Target, a tetratricopeptide repeat protein from Sphingomonas (possibly one domain of it): MLGYAAGTLVGIGGDIDIADQLIDRALVIHPASGASLFWGGWVDIARANPARAITRFEQALRMNPRSAVRPQALTGIGLGLLAQGEVARARAALREAVQYLPYAPVTLAALIVAFTLHGEEQEAAPFATRLSGLGGTRSIDATIRDPKMRALLDTTLARYAKPQAVNASLHKTPRISGESSR

Starting design, a 72-residue minibinder: DDDLEELLELLAFLAFEFADFMSDDKLKEFQRNFAEFLKEIMDVDDDEEAMKLLVKFMRKLYDIMKDDDDDD

Folding the sequences together gives this model.
């Protein structure tokens, strides 16, 4: 119960100090709860505690390697590793995660940063286009609250912005037409 | 109490999925009602009472989401 409530608080942009207290209680009651470890990892990402986030996500995955939430846990691990400057490891985790979460805004944002910092701008560009085409990205704001990571993301995404800076009078409405690149 | 845990799990994933598609006003209403739910549930030891509180909150969430369909 407490772990899922903490995850809900993160997802809705709620009070992450309360979320942290809920995870602390959950892990006192049940230290090996996979759900509490997983959602605790997301609370730690939101609270800019990357080392504990990675530890919790990895422990959750060791207990259930084929978990249905493995791609989400890998996304969280990737974010934690980026915050620690471990770019190559982040890239590997996020490449796996995006195979299962091809339209998740947080996963796309993290992968774009990882590819860019790894010197792979050609690899990042299509994912940046995909992210810009999505209708809502509040999950990025709810999850990535560390000012350093926010600045890194914003700077990175700006590298893939269109050359035209005349969108001030228009709503940016993503249009996914299904057209192939042919 | 597998049912309670499953509904709470669903709520957590819905929060991540639907926050991107909610208006600012609806998201604030979600946050307010969830905070009230947390206050109530933290004082409850009985799983049946906890389920009643969760169902009450989920009905409020449904009403919050439904208003988009009914408004102009």
């Amino acid at each position: 119960m407490l772990g899922y409530a903490a995850g809900t608080l993160v997802g809705i942009g709620g009070d992450i100090d309360i979320a942290d207290q809920l995870i602390d209680r959950a892990l006192v009651i049940h230290p090996a709860s996979g759900a509490s470890l997983f959602w605790g990892g997301w609370v730690d990402i939101a609270r800019a505690n990357p080392a504990r986030a990675i530890t919790r996500f990895e422990q959750a995955l060791r207990m259930n390697p084929r978990s249905a939430v493995r791609p989400q846990a890998l996304t969280g691990i990737g974010l934690g590793l980026l915050a620690q400057g471990e770019v190559a490891r982040a890239r590997a985790a996020l490449r796996e995660a995006v195979q299962y979460l091809p339209y998740a805004p947080v996963t796309l944002a993290a992968l774009i940063v990882a590819f860019t910092l790894h010197g792979e701008e050609q690899e990042a560009a299509p994912f940046a286009t995909r992210l810009s085409g999505l209708g809502g990205t509040r999950s990025i704001d709810a999850t990535i609250r560390d000012p350093k990571m926010r600045a890194l993301l914003d700077t990175t995404l700006a590298r893939y912005a269109k050359p035209q800076a005349v969108n001030a009078s228009l709503h940016k409405t993503p249009r996914i037409s299904g057209e192939s690149s042919r | 109490d597998d049912d309670l845990e499953e509904l709470l799990e669903l709520l957590a994933f819905l929060a991540f999925e639907f926050a991107d598609f909610m208006s600012d006003d609806k998201l604030k209403e979600f946050q307010r009602n969830f905070a009230e739910f947390l206050k109530e549930i933290m004082d409850v030891d009985d799983d049946e009472e906890a389920m009643k509180l969760l169902v009450k909150f989920m009905r409020k969430l449904y009403d919050i989401m439904k208003d988009d369909d009914d408004d102009d």

The site centres on the target's N-terminal stretch, Met1 to Gly14, which is mostly helical and nonpolar. Around it lie Leu22, Arg25, Trp39, Val69 and a more polar patch from Gly136 to Ser139. The binder meets this surface with two helices and the loop between them.

All structures and changes in binding described here come from computation, not measurement. Each variant is made from, and compared with, the reference: the best design so far, initially the starting one.

What does L11Y do in the binder's first helix?

Result: The variant is predicted to bind far worse. Binder Leu11 rests against target Thr8, whereas the tyrosine variant cannot be placed reliably. A larger ring with a polar tip may not fit there.

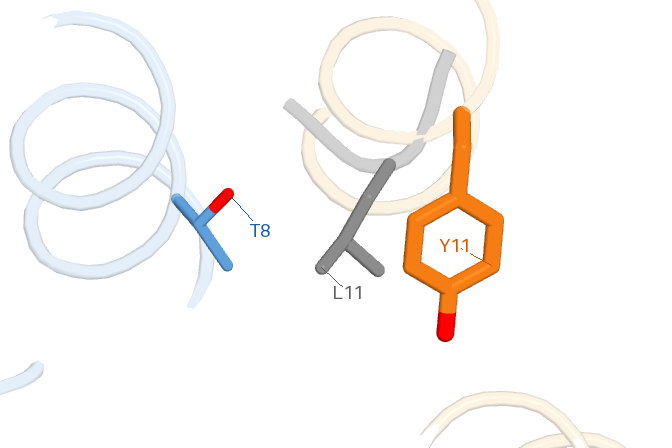
L11Y, overlaid on the reference pose, near target Thr8, with the old side chain gray, the new one orange and target residues blue. In every panel, a dashed line is a polar contact in that particular model; the text goes by what most predictions agree on, which may be fewer bonds.

How does F34L, in the second helix, compare?

Result: Predicted binding is much worse. Binder Phe34 spans target Ala5, Thr8, Leu9 and Ile12, and with leucine no dependable arrangement emerges. Leucine is also nonpolar, but probably too small to cover this face of the target helix.

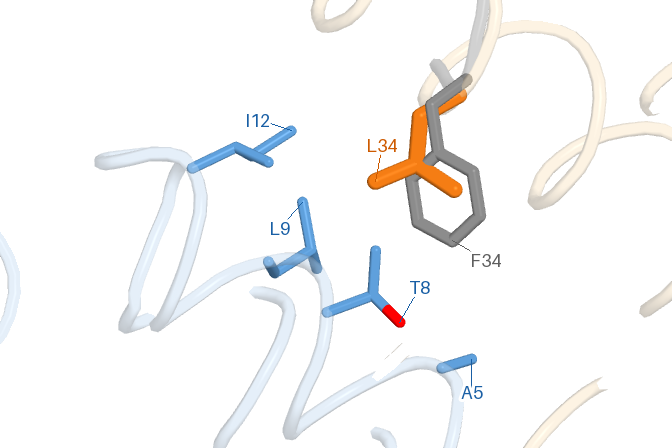
F34L beside target Ala5, Thr8, Leu9 and Ile12.

What follows from E5Y + L8I + A12G?

Result: This combination is expected to bind far worse. In the reference, binder Glu5 hydrogen-bonds to the backbone of target Met1, Leu8 touches target Met1 and Tyr4, and Ala12 sits against target Tyr4 and Trp39. The variant's placement is uncertain. Glycine may loosen the helix, but no single swap can be blamed.

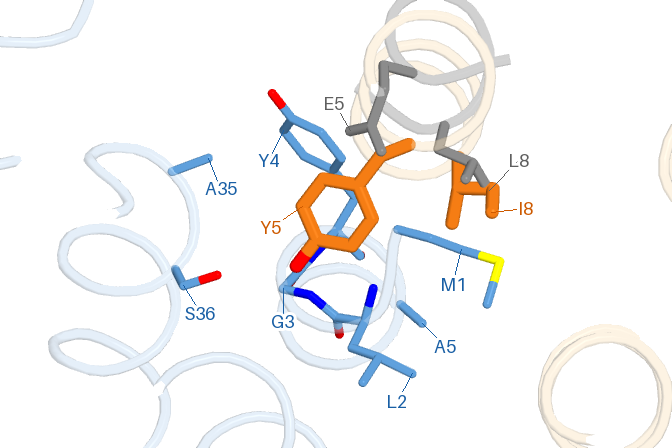
E5Y and L8I, overlaid on the reference pose, near target Met1, Tyr4 and Ala5.

Does D24Y change the picture?

Result: It is predicted to bind worse. Binder Asp24 forms a salt bridge with target Arg138, which tyrosine only grazes. Losing the charge pair is the likely cost.

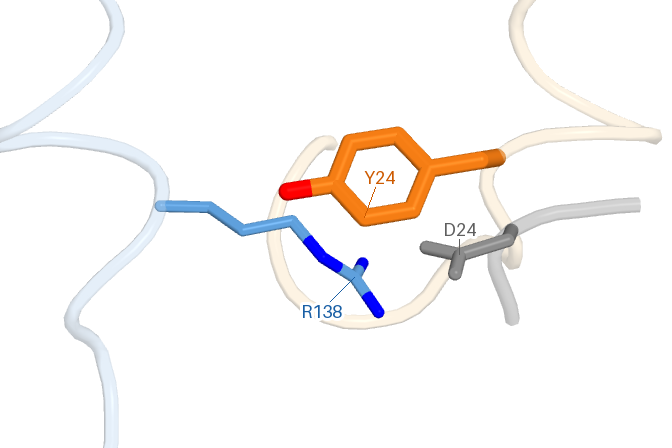
D24Y beside target Arg138.

How does A15L fare?

Result: Far worse binding is predicted. Binder Ala15 lies against target Thr8 and Gly11, and the leucine variant finds no clear position. Since glycine lets a neighbouring helix approach closely, there may be room for little more than a methyl group.

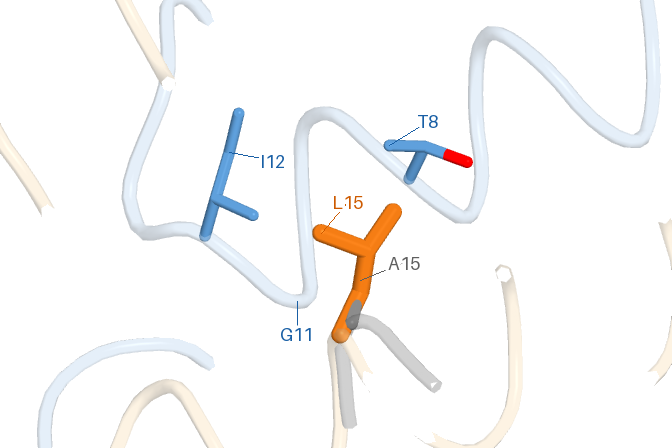
A15L, overlaid on the reference pose, near target Thr8, Gly11 and Ile12.

What about F34L + L38H + M42D?

Result: The variant is predicted to bind much worse. Besides the contacts of Phe34, binder Leu38 covers target Leu9, and Met42 reaches target Leu2, Leu22 and Arg25. The new complex is unresolved. Polar groups plausibly suit this greasy strip poorly, but F34L is very costly alone, so their share is unknown.

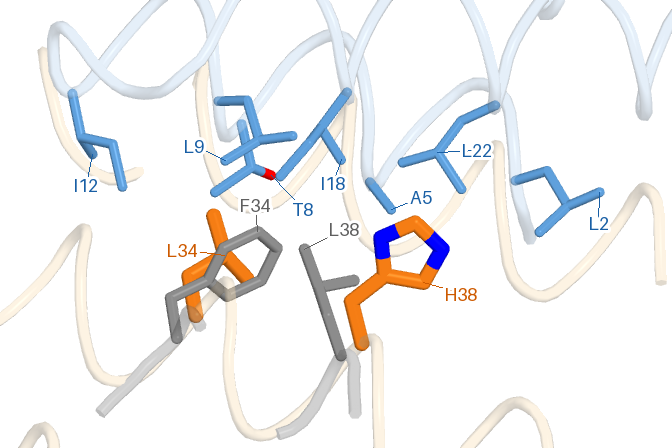
F34L and L38H, overlaid on the reference pose, near target Ala5, Thr8, Leu9 and Ile12.

Where does L8T + E9Q + A12G lead?

Result: Predicted binding is worse. Binder Leu8, Glu9 and Ala12 all touch target Tyr4 in the reference, while the variant has no trustworthy placement. Smaller residues at 8 and 12 may leave that ring less covered, though the effects cannot be separated.

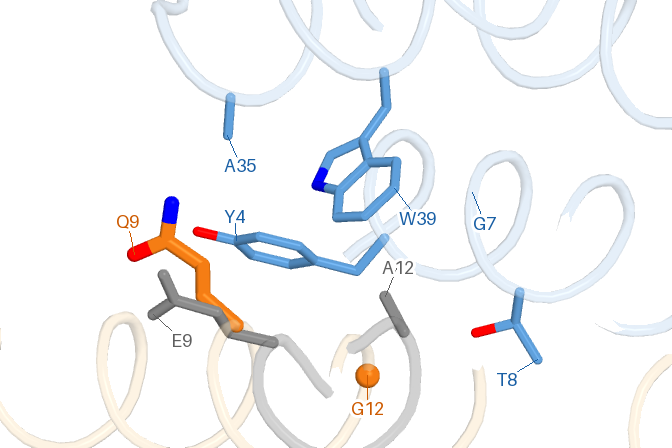
E9Q and A12G, overlaid on the reference pose, near target Tyr4 and Trp39.

What is the effect of L8F + F16L + F30V?

Result: The variant is predicted to bind about as well as the reference, which stays. Binder Phe8 keeps target Met1 and Tyr4, and Val30 keeps target Ile12. Binder Phe16 touches target Val10, Gly11 and Trp39, but Leu16 retains only Trp39, with no evident net cost in this combination.

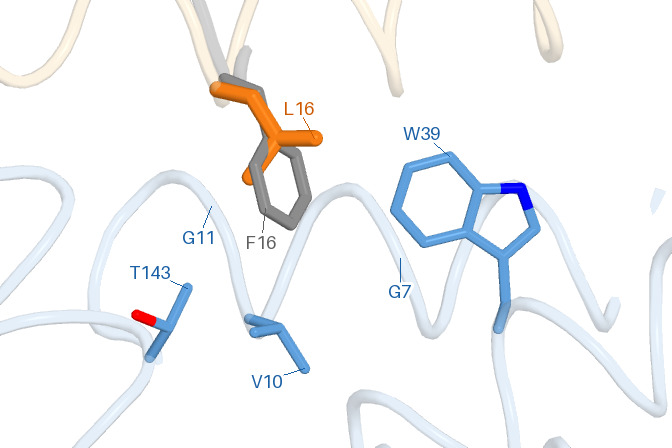
F16L beside target Val10, Gly11 and Trp39.

How does S23Y, in the connecting loop, compare?

Result: It is expected to bind worse. Binder Ser23 only brushes target Arg138, and the tyrosine variant cannot be positioned with confidence. So faint a contact does not explain the loss.

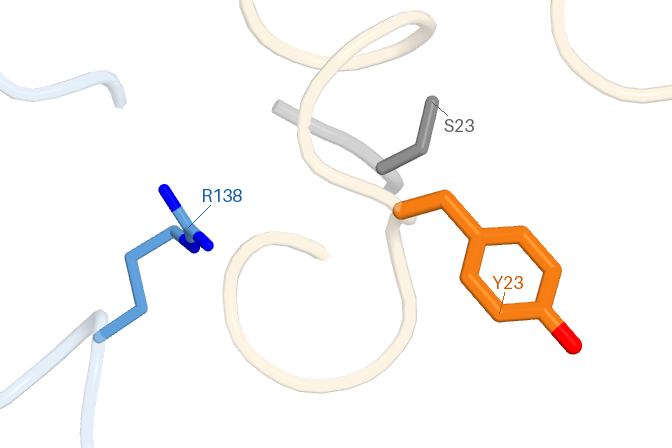
S23Y beside target Arg138.

What happens with L11R + A15D + Q31I?

Result: Worse binding is predicted, and the variant's orientation is uncertain. Charges replace binder Leu11 and Ala15, which face target Thr8, and isoleucine cannot make the side-chain hydrogen bond from binder Gln31 to the backbone of target Ile12. Buried charge or the missing bond could each contribute.

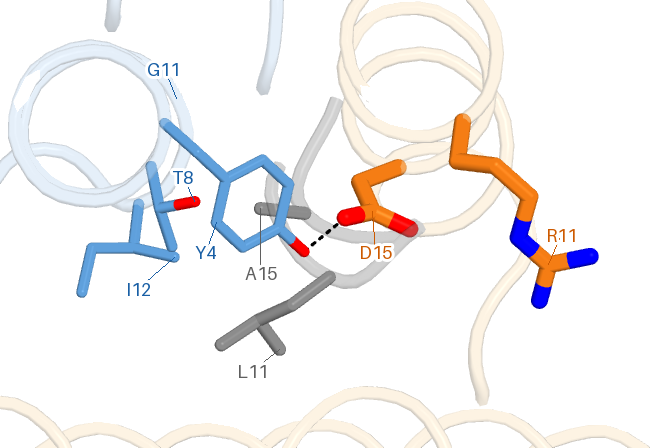
A15D and L11R near target Thr8 and Gly11.

What does F16L do by itself?

Result: Alone, it is predicted to bind far worse. No reliable arrangement replaces the one in which binder Phe16 meets target Val10, Gly11 and Trp39. The same swap is tolerated alongside L8F + F30V, so its cost appears to depend on the rest of the binder. The contacts do not show why.

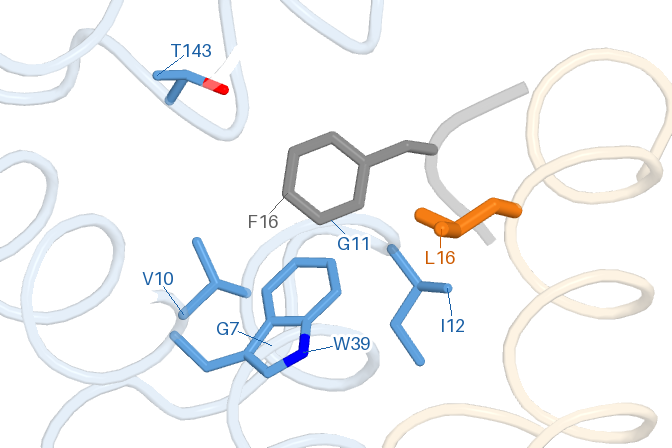
F16L near target Val10, Gly11 and Trp39.

How does Q31R fare?

Result: This variant is predicted to bind better and becomes the reference. Binder Gln31 touches target Ile12 and hydrogen-bonds to its backbone; arginine does the same with both Ile12 and Gly13. Its longer side chain and extra donors probably suit the carbonyls exposed where the target helix ends. Elsewhere, binder Asp20 gains packing against target Ser139.

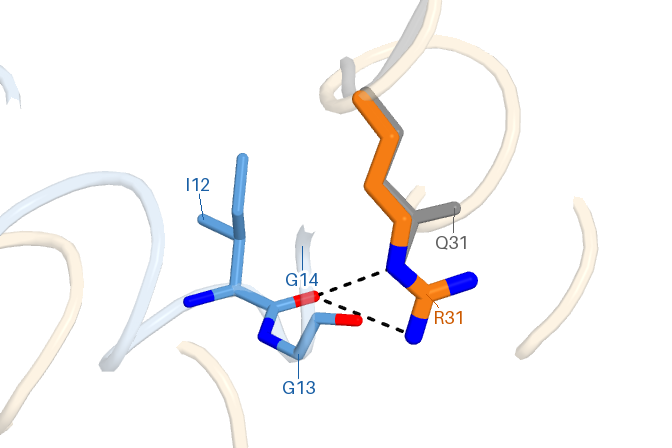
Q31R beside target Ile12, Gly13 and Gly14.

With Arg31 in place, what does L8M do?

Result: Predicted binding is better, and the swap is carried forward. Binder Met8 keeps leucine's contacts with target Met1 and Tyr4 and adds Ala5. A flexible, unbranched chain seems to reach further along this nonpolar surface.

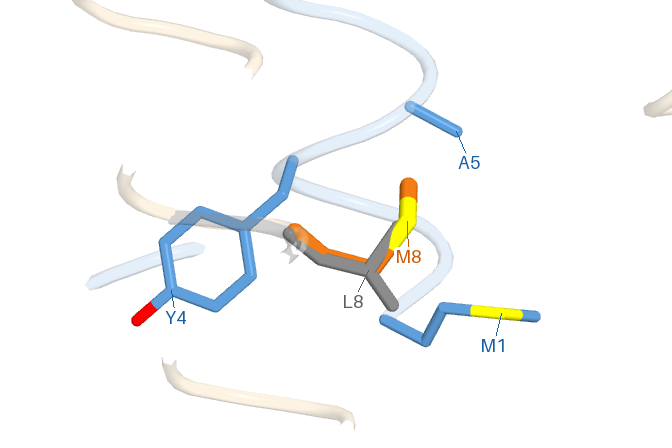
L8M beside target Met1, Tyr4 and Ala5.

What comes of D20E?

Result: Binding is predicted to be essentially unchanged, so Asp20 stays. Binder Asp20 hydrogen-bonds to the backbone of target Arg138 and Ser139 and to the serine's side chain. Glutamate keeps these bonds and adds one to the Thr137 backbone, while its packing shifts from Thr137 and Ser139 to Arg138. Either carboxylate appears to suit the backbone NH groups at this helix start.

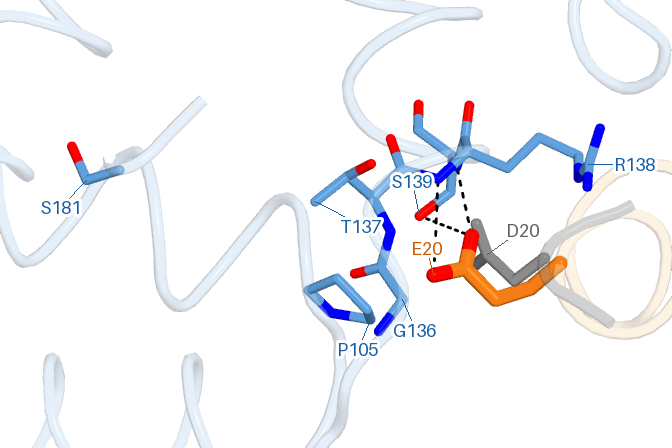
D20E beside target Gly136, Thr137, Arg138 and Ser139.

How does D1S + F13M + M42L compare?

Result: The variant is predicted to bind better, and all three swaps enter the reference. Binder position 1 has no lasting target contact either way. Met13 touches target Trp39 and Val69 just as Phe13 does, and Leu42 keeps target Leu22 while giving up Leu2 and Arg25. These contacts do not account for the gain, and no swap can be credited individually.

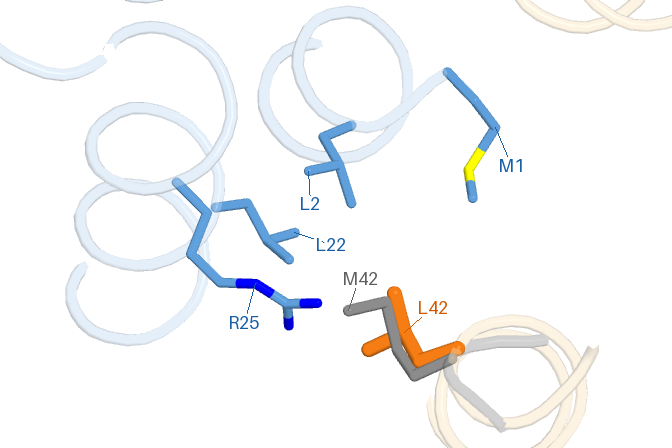
M42L near target Leu2, Leu22 and Arg25.

What follows from F16Y + R31L + F34L?

Result: Much worse binding is predicted, with no credible placement. In the current reference, binder Phe16 touches target Trp39, Trp42 and Thr143, while Arg31 bonds to the target's Ile12 backbone and packs against Ile12 and Gly14. The variant adds a hydroxyl at 16, removes the donors at 31 and shrinks 34. F34L might suffice, given its earlier effect alone.

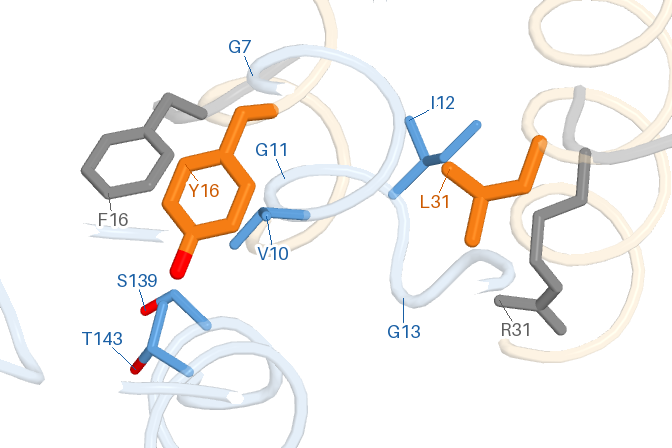
F16Y and R31L, overlaid on the reference pose, near target Val10, Gly11, Ile12 and Thr143.

What is the effect of E9K?

Result: The variant is expected to bind about the same, and Glu9 is retained. Binder Lys9 lies against target Tyr4 as glutamate does, suggesting that the side chain's carbon stem matters more than its charge.

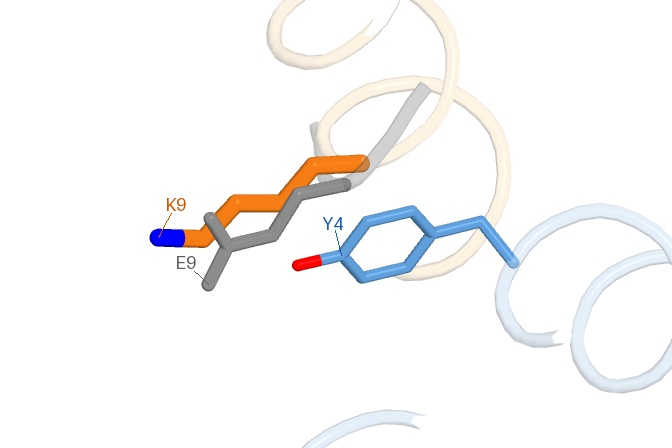
E9K beside target Tyr4.

The best design overall carries D1S + L8M + F13M + Q31R + M42L. It has a confidently modelled interface and is predicted to bind far better than the starting design.

Final design: SDDLEELMELLAMLAFEFADFMSDDKLKEFRRNFAEFLKEILDVDDDEEAMKLLVKFMRKLYDIMKDDDDDD

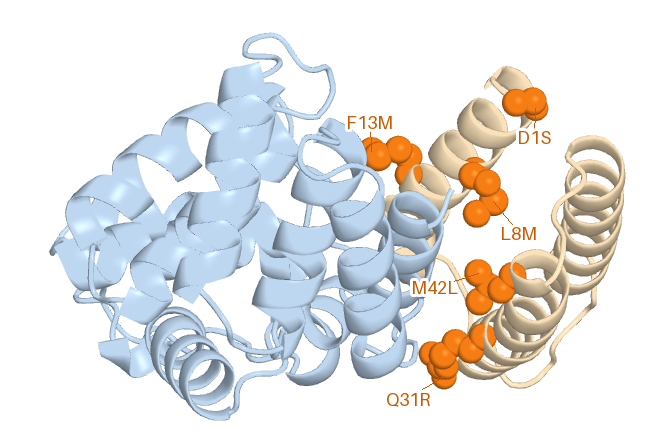
The whole final complex, with the target pale blue, the binder pale orange and side chains that differ from the start as orange spheres.

The predictions favor a close nonpolar fit around the target's first helix. On the binder, that means phenylalanine at 34 across target Ala5, Thr8, Leu9 and Ile12, leucine at 11 and a small alanine at 15 against Thr8, and flexible methionine at 8 against Met1, Tyr4 and Ala5. Phenylalanine is the safer choice at 16, beside target Trp39. Met13 and Leu42 are favored as part of a combination, while Ala12 and Leu38 are retained without having been tested alone.

At the edges, the predictions favor polar partners: arginine at binder position 31 for the backbone around target Ile12, either acid at 20 for target Thr137 to Ser139, and aspartate at 24 for target Arg138. Position 9 accepts either charge. They disfavor extra bulk at 11 or 15, leucine at 34, an uncompensated leucine at 16, and tyrosine at 23 or 24.